The target was ribonuclease P protein component 4 from Sulfolobaceae: MRRKNQIKKRIIELIELAYNTAKSGNLELAREYVKLAEMYSRKGKVEIPLKYKRMFCRKCYTPLIIGVTERRRMRSKILIRTCLICNWQRRYVLSGNKRSDKENES

The starting binder was an antibody Fv: VH: QVQLVQSGAEVKKPGASVKVSCKASGYTFTDHAIHWVRQAPGQGLEWMGYIIPLFNLTKYNEKFKGKATMTSDTSASTAYMELSSLRSDDTAVYYCARFDEGGYVPQHYWGQGTTVTVSS VL: DIVMTQSPSTLSASVGDRVTITCKASQSINDGLAWYQQKPGKAPKLLISDADKLQSGVPSRFSGSGSGTEFTLTISSLQPDDFATYFCQQDYDVPTTFGQGTKLEIK

Predicted structure:
Amino acid sequence: MRRKNQIKKRIIELIELAYNTAKSGNLELAREYVKLAEMYSRKGKVEIPLKYKRMFCRKCYTPLIIGVTERRRMRSKILIRTCLICNWQRRYVLSGNKRSDKENES
Amino acid sequence: QVQLVQSGAEVKKPGASVKVSCKASGYTFTDHAIHWVRQAPGQGLEWMGYIIPLFNLTKYNEKFKGKATMTSDTSASTAYMELSSLRSDDTAVYYCARFDEGGYVPQHYWGQGTTVTVSS
Amino acid sequence: DIVMTQSPSTLSASVGDRVTITCKASQSINDGLAWYQQKPGKAPKLLISDADKLQSGVPSRFSGSGSGTEFTLTISSLQPDDFATYFCQQDYDVPTTFGQGTKLEIK
Repeated sequence: MRRKNQIKKRIIELIELAYNTAKSGNLELAREYVKLAEMYSRKGKVEIPLKYKRMFCRKCYTPLIIGVTERRRMRSKILIRTCLICNWQRRYVLSGNKRSDKENES
Repeated sequence: QVQLVQSGAEVKKPGASVKVSCKASGYTFTDHAIHWVRQAPGQGLEWMGYIIPLFNLTKYNEKFKGKATMTSDTSASTAYMELSSLRSDDTAVYYCARFDEGGYVPQHYWGQGTTVTVSS
Repeated sequence: DIVMTQSPSTLSASVGDRVTITCKASQSINDGLAWYQQKPGKAPKLLISDADKLQSGVPSRFSGSGSGTEFTLTISSLQPDDFATYFCQQDYDVPTTFGQGTKLEIK
């Protein structure tokens, strides 16, 4: 439990670092931080929290920055996010108590 | 008061090149992509691609690869599109645009357009 | 590429008329369709996003409907300011593509 909590902390720190690194203009290093966070998650058998899992493109590992690396569309209760780097798209049903996640390539 | 102001009309001969500018104001230039769209006489709009100024990273519509080169100058808050080896069918109005960034309140901002005429 | 086919190419109508313009996609684009108005010498103006979401500042006489492959733009009571060219755009897949346009002319 204590070891998994420390691994989780490190995963979160890496994803936050990735986002800030991308915002300062270094996309390639930002991607490496995301890849490292995924490696810690896989080897430590610690899931990336959903909030942070939604902070990067699962296809190309780009941190998702609205208007810069991602486009968002809102259709009724469906949020559609498109990675502007590789065009990978995800749809989210936004209801008060439930979330669903569908992966679409388009 | 987001504004995109484009350079003036150009008349060119076949084989020449042209560079259209798009100066942005009213927002942080590196916070948004800049798209380029053309409109040939008697035709609809064609998306040419975009540049992400923060990374100087481009994505082209395959139709325009080799024809168009998109760049930006962050210190001048200006995007550029250069067209090479001009032909008469490159005659069009060229727009830069900032498309909406989210799905809540989409806001599109267009430049006024730059007419490029290619004639012998 | 997803081909967008508009009809009609030209539409003649009088002030007060109800007009309908259609747009057909070569494959499903869900609700990923926008409608634009363009007047001569001006940049396009977004009227409707996501098939039916009226943009701020656009008169309520404009409406959009449809999903999948068939979409309509309706002007319920045509005004003098509405004589323009109208384009649809799919923003579902890359490259984003536009219809060829419908010119709405005064009769």

The site lay mainly on the target's strands and adjoining loops, with a helix end at one edge. Heavy-chain CDR-H2 covered a largely nonpolar patch that included target Ala22, Leu27, Val68 and Ile85. CDR-H3 and the light chain faced a basic strand carrying target Arg71, Arg72, Arg73 and Arg75, where light-chain Asp31 and Asp91 made salt bridges.

All structures and outcomes here are computed predictions, plausible but never measured. Numbering is sequential along each chain, and each variant was compared with the template, the best design up to that point.

## Light-chain N30W/D50Y

Together, light-chain N30W/D50Y were predicted to weaken binding. Asn30 in CDR-L1 had grazed target Arg75 and Arg91, and Asp50 in CDR-L2 had grazed target Arg73 and Arg75. The variant could not be placed reliably on the target. Adding bulk or removing a negative charge beside these arginines could each have been responsible.

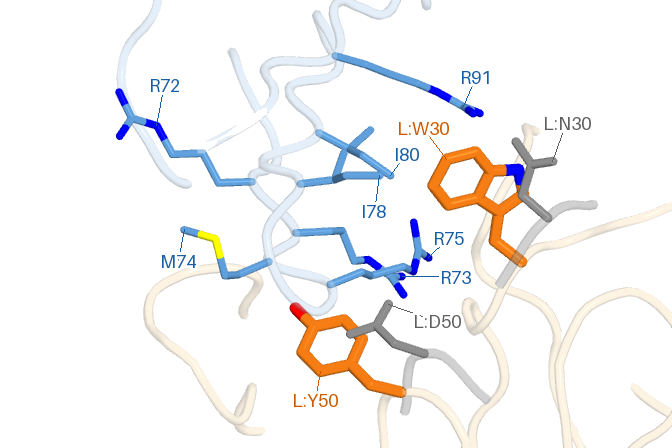
Light-chain N30W/D50Y near target Arg73, Arg75 and Arg91, with old side chains in gray, new ones in orange and target residues in blue. Dashes in these pictures mark polar contacts in a single prediction; the description keeps to bonds found in a majority of the models.

## Heavy-chain L54P

Heavy-chain L54P gave a predicted loss. This CDR-H2 leucine had rested against target Lys23, Gly25 and Val68, and with proline no dependable pose emerged. Proline has less reach and restricts the backbone, either of which may have spoiled the fit.

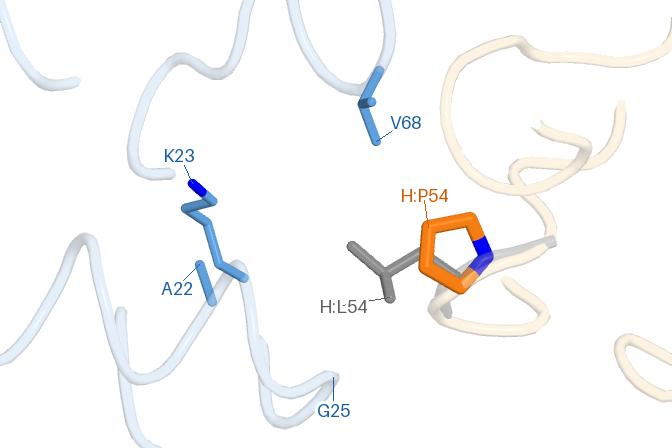
Heavy-chain L54P beside target Ala22, Lys23, Gly25 and Val68.

## Heavy-chain L54I

Heavy-chain L54I was predicted to destabilize the complex, and its placement was uncertain. Isoleucine keeps leucine's size and nonpolar character but branches closer to the backbone. The surface around target Gly25 and Val68 therefore seemed sensitive to shape.

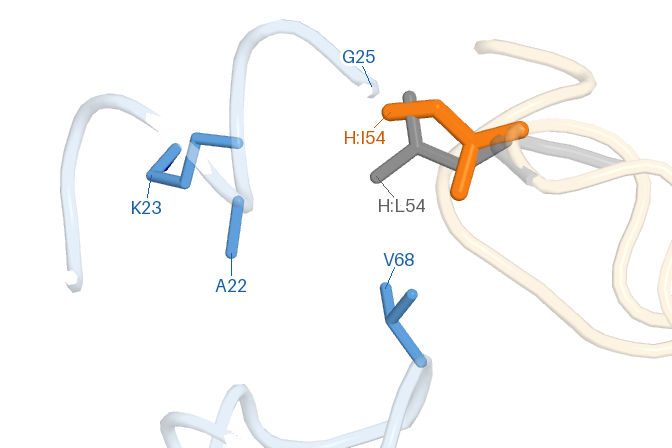
Heavy-chain L54I with target Ala22, Lys23, Gly25 and Val68.

## Heavy-chain I52L with light-chain D50Y

Combining heavy-chain I52L with light-chain D50Y produced a predicted loss. The isoleucine had lightly touched target Val68 and Ile85, while the aspartate lay by target Arg73 and Arg75. No trustworthy new contacts could be read. Both variants containing D50Y had now fared worse, which cast suspicion on it without isolating it.

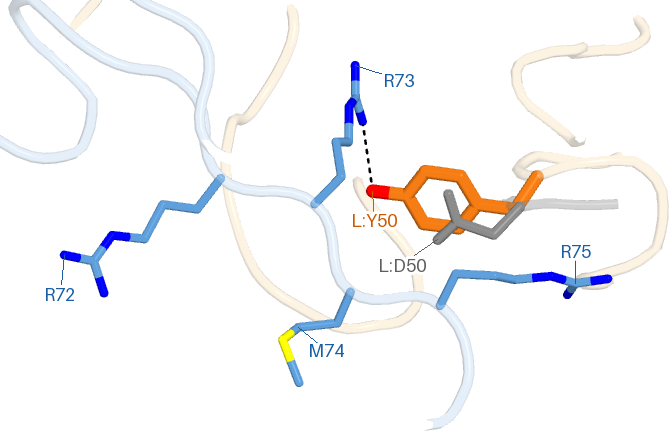
Light-chain D50Y beside target Arg72, Arg73, Met74 and Arg75.

## Heavy-chain E101H/Y104P

In CDR-H3, heavy-chain E101H/Y104P was predicted to weaken binding. Glu101 had made a backbone-to-backbone hydrogen bond with target Arg72, and Tyr104 had lain against target Met74. The variant had no well-defined pose. Losing the ring, losing the charge or bending the loop with proline could all have contributed.

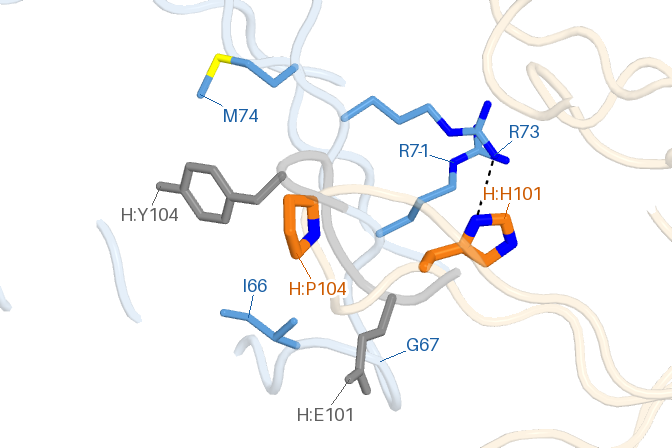
Heavy-chain E101H/Y104P near target Gly67, Arg71, Arg73 and Met74.

## Heavy-chain I52V

Heavy-chain I52V came out as a predicted loss, with the docking left unresolved. Ile52 had only just reached target Val68 and Ile85, so its contacts explained little. The methyl group that valine lacks may have helped fill the interface or support CDR-H2.

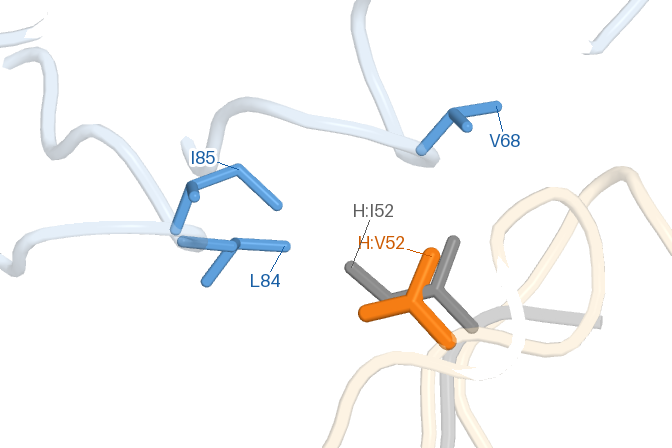
Heavy-chain I52V near target Val68, Leu84 and Ile85.

## Heavy-chain F55V

Heavy-chain F55V was predicted to destabilize the complex. The phenylalanine had spread across target Ala22, Gly25, Leu27, Val68 and Thr69. The variant found no reliable position, probably because valine is too small to span the surface between the helix end and the neighboring loop.

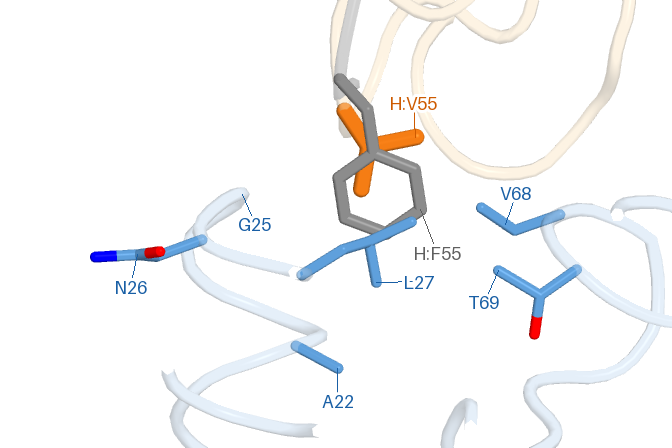
Heavy-chain F55V among target Ala22, Gly25, Leu27, Val68 and Thr69.

## Heavy-chain L57Y

Heavy-chain L57Y was predicted to strengthen binding, and this variant replaced the starting design as the template. Leucine had packed against target Ile85. Tyrosine kept that contact and added a hydrogen bond to the same residue's backbone, so a ring with a polar tip appeared to suit this edge of the patch. Elsewhere, heavy-chain Asp100 gained a backbone hydrogen bond to target Arg73, and light-chain Asp50 a salt bridge with target Arg75.

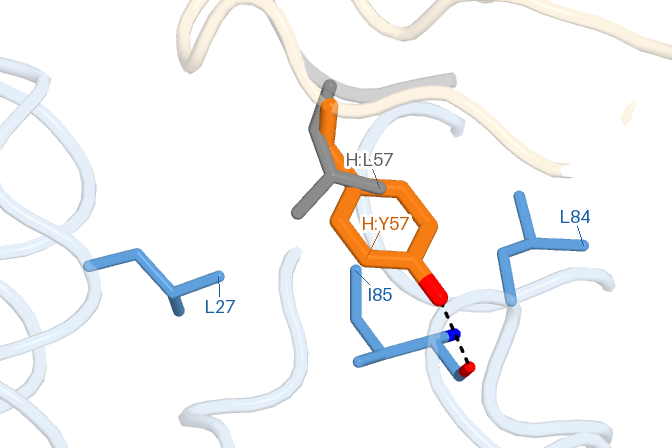
Heavy-chain L57Y beside target Leu27, Leu84 and Ile85.

## Heavy-chain L54N

Heavy-chain L54N brought a large predicted loss and no credible pose. Asparagine branches like leucine but would bring a polar amide to the surface formed by target Lys23, Gly25 and Val68. Taken with proline and isoleucine, it suggested that this position needed both leucine's shape and its hydrophobicity.

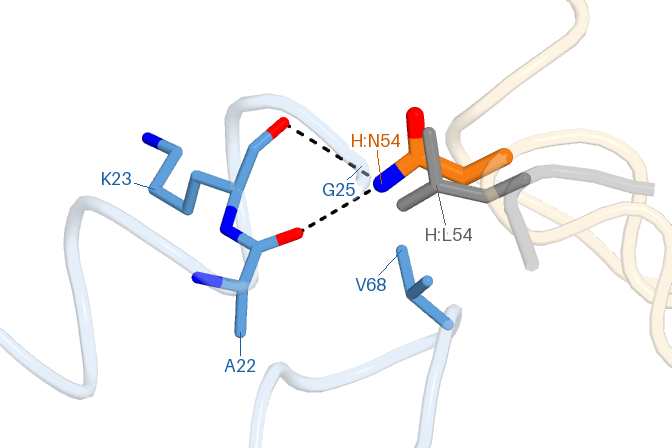
Heavy-chain L54N near target Ala22, Lys23, Gly25 and Val68.

## Heavy-chain E101T

Heavy-chain E101T left predicted binding about the same and was not kept. In the template, Glu101 lay against target Gly67, Arg71 and Leu84 and paired with the backbone of target Arg72. Threonine merely brushed Gly67. The contacts did not explain why giving up so much cost so little.

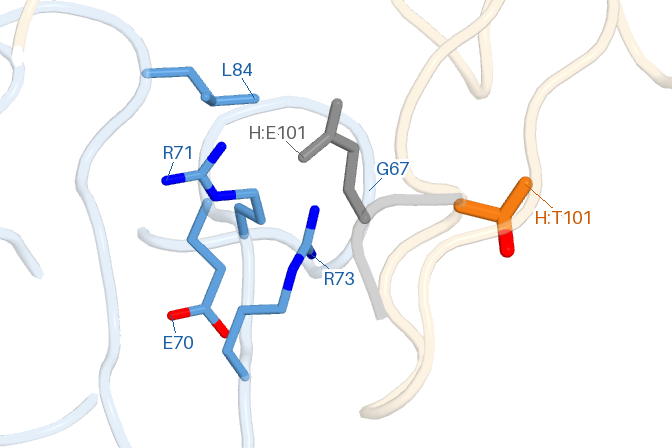
Heavy-chain E101T with target Gly67, Arg71, Arg73 and Leu84.

## Heavy-chain G103E

With heavy-chain G103E, predicted stability was essentially unchanged, and the template stood. Like glycine, glutamate only skimmed target Arg72 and Arg73, forming no salt bridge. Heavy-chain Tyr104 gained packing against target Arg73 and Leu79, while heavy-chain Asp100 lost its backbone bond to Arg73. Simply placing an acid near the arginines was apparently not enough.

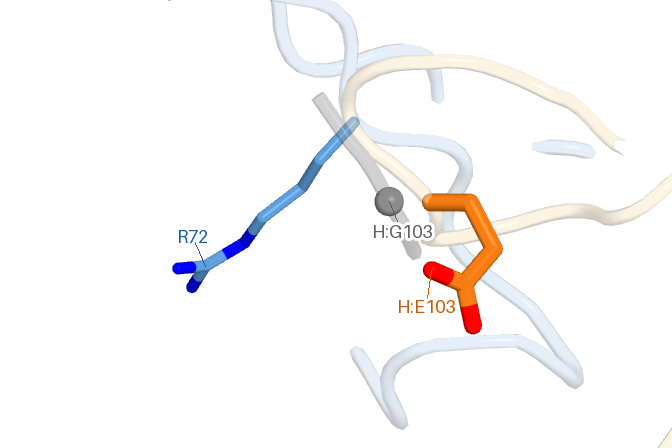
Heavy-chain G103E beside target Arg72.

## Heavy-chain G102Y

Heavy-chain G102Y gave a predicted gain and joined L57Y in the template. Glycine had scarcely reached target Ile66 and Arg72, whereas tyrosine settled against target Ile66 and Gly67. The ring probably helped by covering loop surface that glycine left open. Heavy-chain Glu101 also gained a backbone hydrogen bond to target Arg73, although heavy-chain Tyr50 lost its packing against target Leu84.

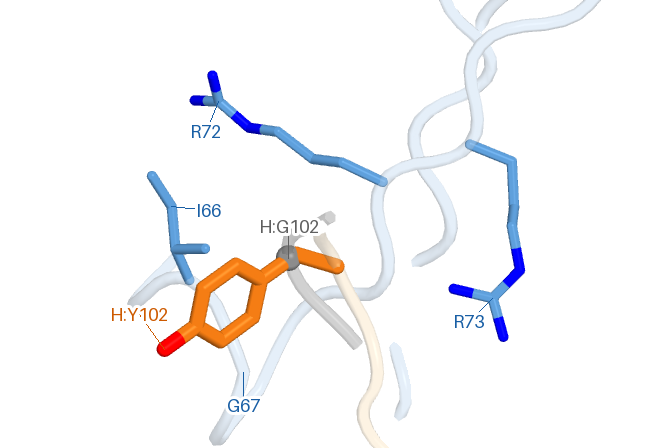
Heavy-chain G102Y near target Ile66, Gly67, Arg72 and Arg73.

## Heavy-chain E101Y with light-chain D52S

Heavy-chain E101Y with light-chain D52S was predicted to weaken binding greatly. Tyrosine lay against target Arg71 and Arg72 and bonded to the Arg72 backbone. It lacked the glutamate's salt bridge with Arg71, backbone bond to Arg73 and packing against Gly67 and Leu84. Neither residue at light-chain position 52 made steady contact.

Other contacts moved too. Heavy-chain Asp100 and Tyr102 lost interactions with target Arg73 and Gly67, respectively, and light-chain Asp50 lost a salt bridge while light-chain Asp31 and Asp91 gained them. A bulky ring may have unsettled CDR-H3, but each edit removed a negative charge, and neither was tested alone.

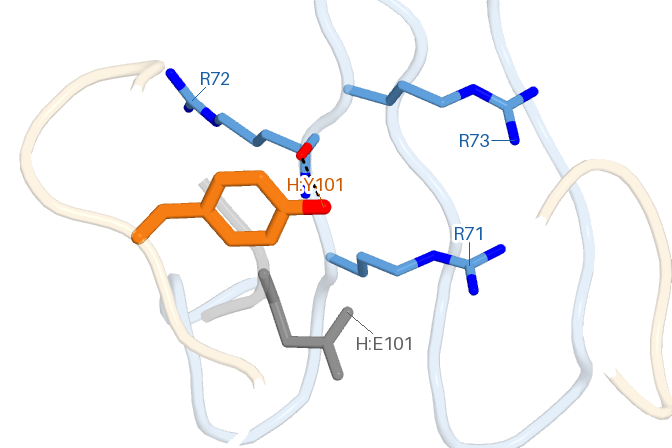
Heavy-chain E101Y near target Arg71, Arg72 and Arg73, with the old binder laid onto the new pose.

## Heavy-chain A33G with light-chain P95E

Heavy-chain A33G with light-chain P95E was predicted to stabilize the complex, and both edits entered the template. Direct contacts offered no explanation: heavy-chain position 33 grazed target Gly67 before and after, and light-chain position 95 had no steady partner either way.

Nearby in CDR-L3, light-chain Tyr92 and Asp93 gained hydrogen bonds to target Gln89 and Asn87, respectively. Light-chain Asp31 replaced Asp50 in a salt bridge with target Arg75, and heavy-chain Lys59 lost its bond to the backbone of target Ile85. Either edit may have let the loops settle differently.

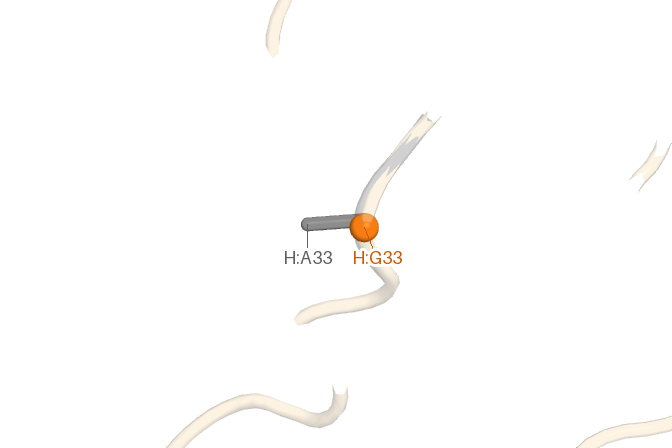
Heavy-chain A33G, with no target residue close enough to be drawn.

## Light-chain D31W

Light-chain D31W made little difference to predicted binding and was not carried forward. Tryptophan gave up the aspartate's salt bridge with target Arg75 but still lay against that residue and extended to target Ile78 and Ile80. Heavy-chain Asp100 and Glu101 also lost interactions, including the latter's salt bridge with target Arg71. The added nonpolar contact may have roughly offset these losses.

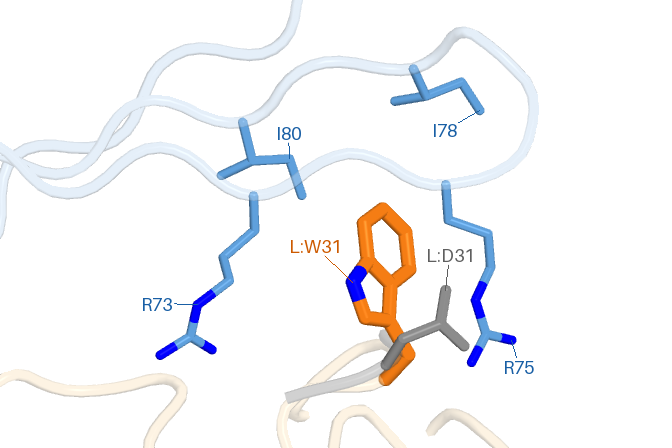
Light-chain D31W with target Arg73, Arg75, Ile78 and Ile80.

## Heavy-chain H32T

Heavy-chain H32T was predicted to destabilize the complex severely. Both side chains made only glancing contact with target Gly67 and Val68, yet the pose shifted. Heavy-chain Phe55, Asp100 and Glu101 lost interactions with target Val68, Arg73 and Gly67, respectively, and new heavy-chain contacts with target Leu84 and Arg72 apparently did not compensate. This CDR-H1 histidine may have braced the neighboring loops.

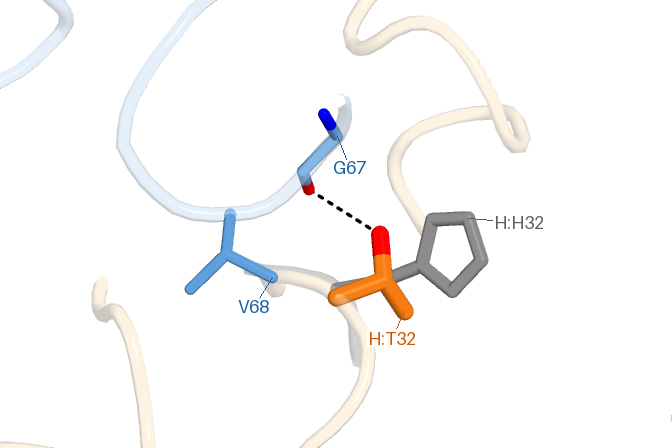
Heavy-chain H32T beside target Gly67 and Val68.

## The final design and what the target favors

The best design carried heavy-chain A33G/L57Y/G102Y and light-chain P95E, a large predicted gain over the start with a confidently modelled interface: VH: QVQLVQSGAEVKKPGASVKVSCKASGYTFTDHGIHWVRQAPGQGLEWMGYIIPLFNYTKYNEKFKGKATMTSDTSASTAYMELSSLRSDDTAVYYCARFDEYGYVPQHYWGQGTTVTVSS VL: DIVMTQSPSTLSASVGDRVTITCKASQSINDGLAWYQQKPGKAPKLLISDADKLQSGVPSRFSGSGSGTEFTLTISSLQPDDFATYFCQQDYDVETTFGQGTKLEIK

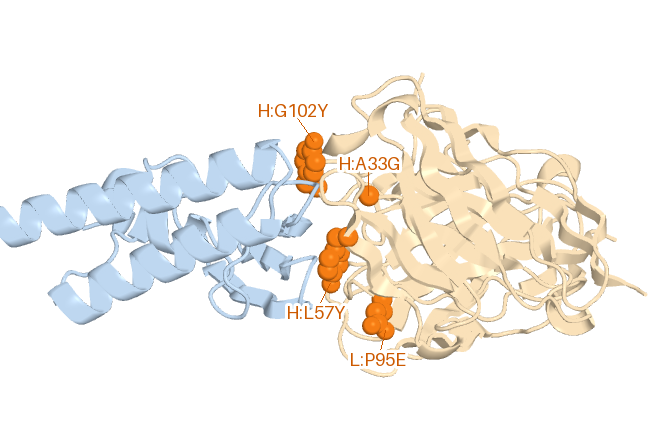
The whole final complex, with the target in pale blue, the binder in pale orange and side chains that differ from the start as orange spheres.

On the target's nonpolar patch, the predictions favored closely fitted hydrophobic side chains: heavy-chain Ile52, Leu54 and Phe55. Tyrosines suited its margins, with heavy-chain Tyr50 and Tyr57 bonding to the backbone of target Leu84 and Ile85, and heavy-chain Tyr102 covering target Ile66 and Gly67.

Along the basic strand, they favored acids combined with backbone hydrogen bonds. In the final model, heavy-chain Glu101 paired with target Arg71, light-chain Asp50 and Asp91 with target Arg73, and light-chain Asp31 and Asp52 with target Arg75. Light-chain Tyr92, Asp93 and Val94 extended the hydrogen bonding to target Asn87, Gln89 and Arg91. Some acids were replaceable, since heavy-chain Thr101 and light-chain Trp31 were each tolerated.

The predictions argued against shrinking or reshaping heavy-chain Ile52, Leu54 and Phe55, making position 54 polar, or exchanging heavy-chain His32 for threonine. They also disfavored aromatic rings at heavy-chain position 101 and light-chain position 50, though less certainly, because those edits were only tried alongside others.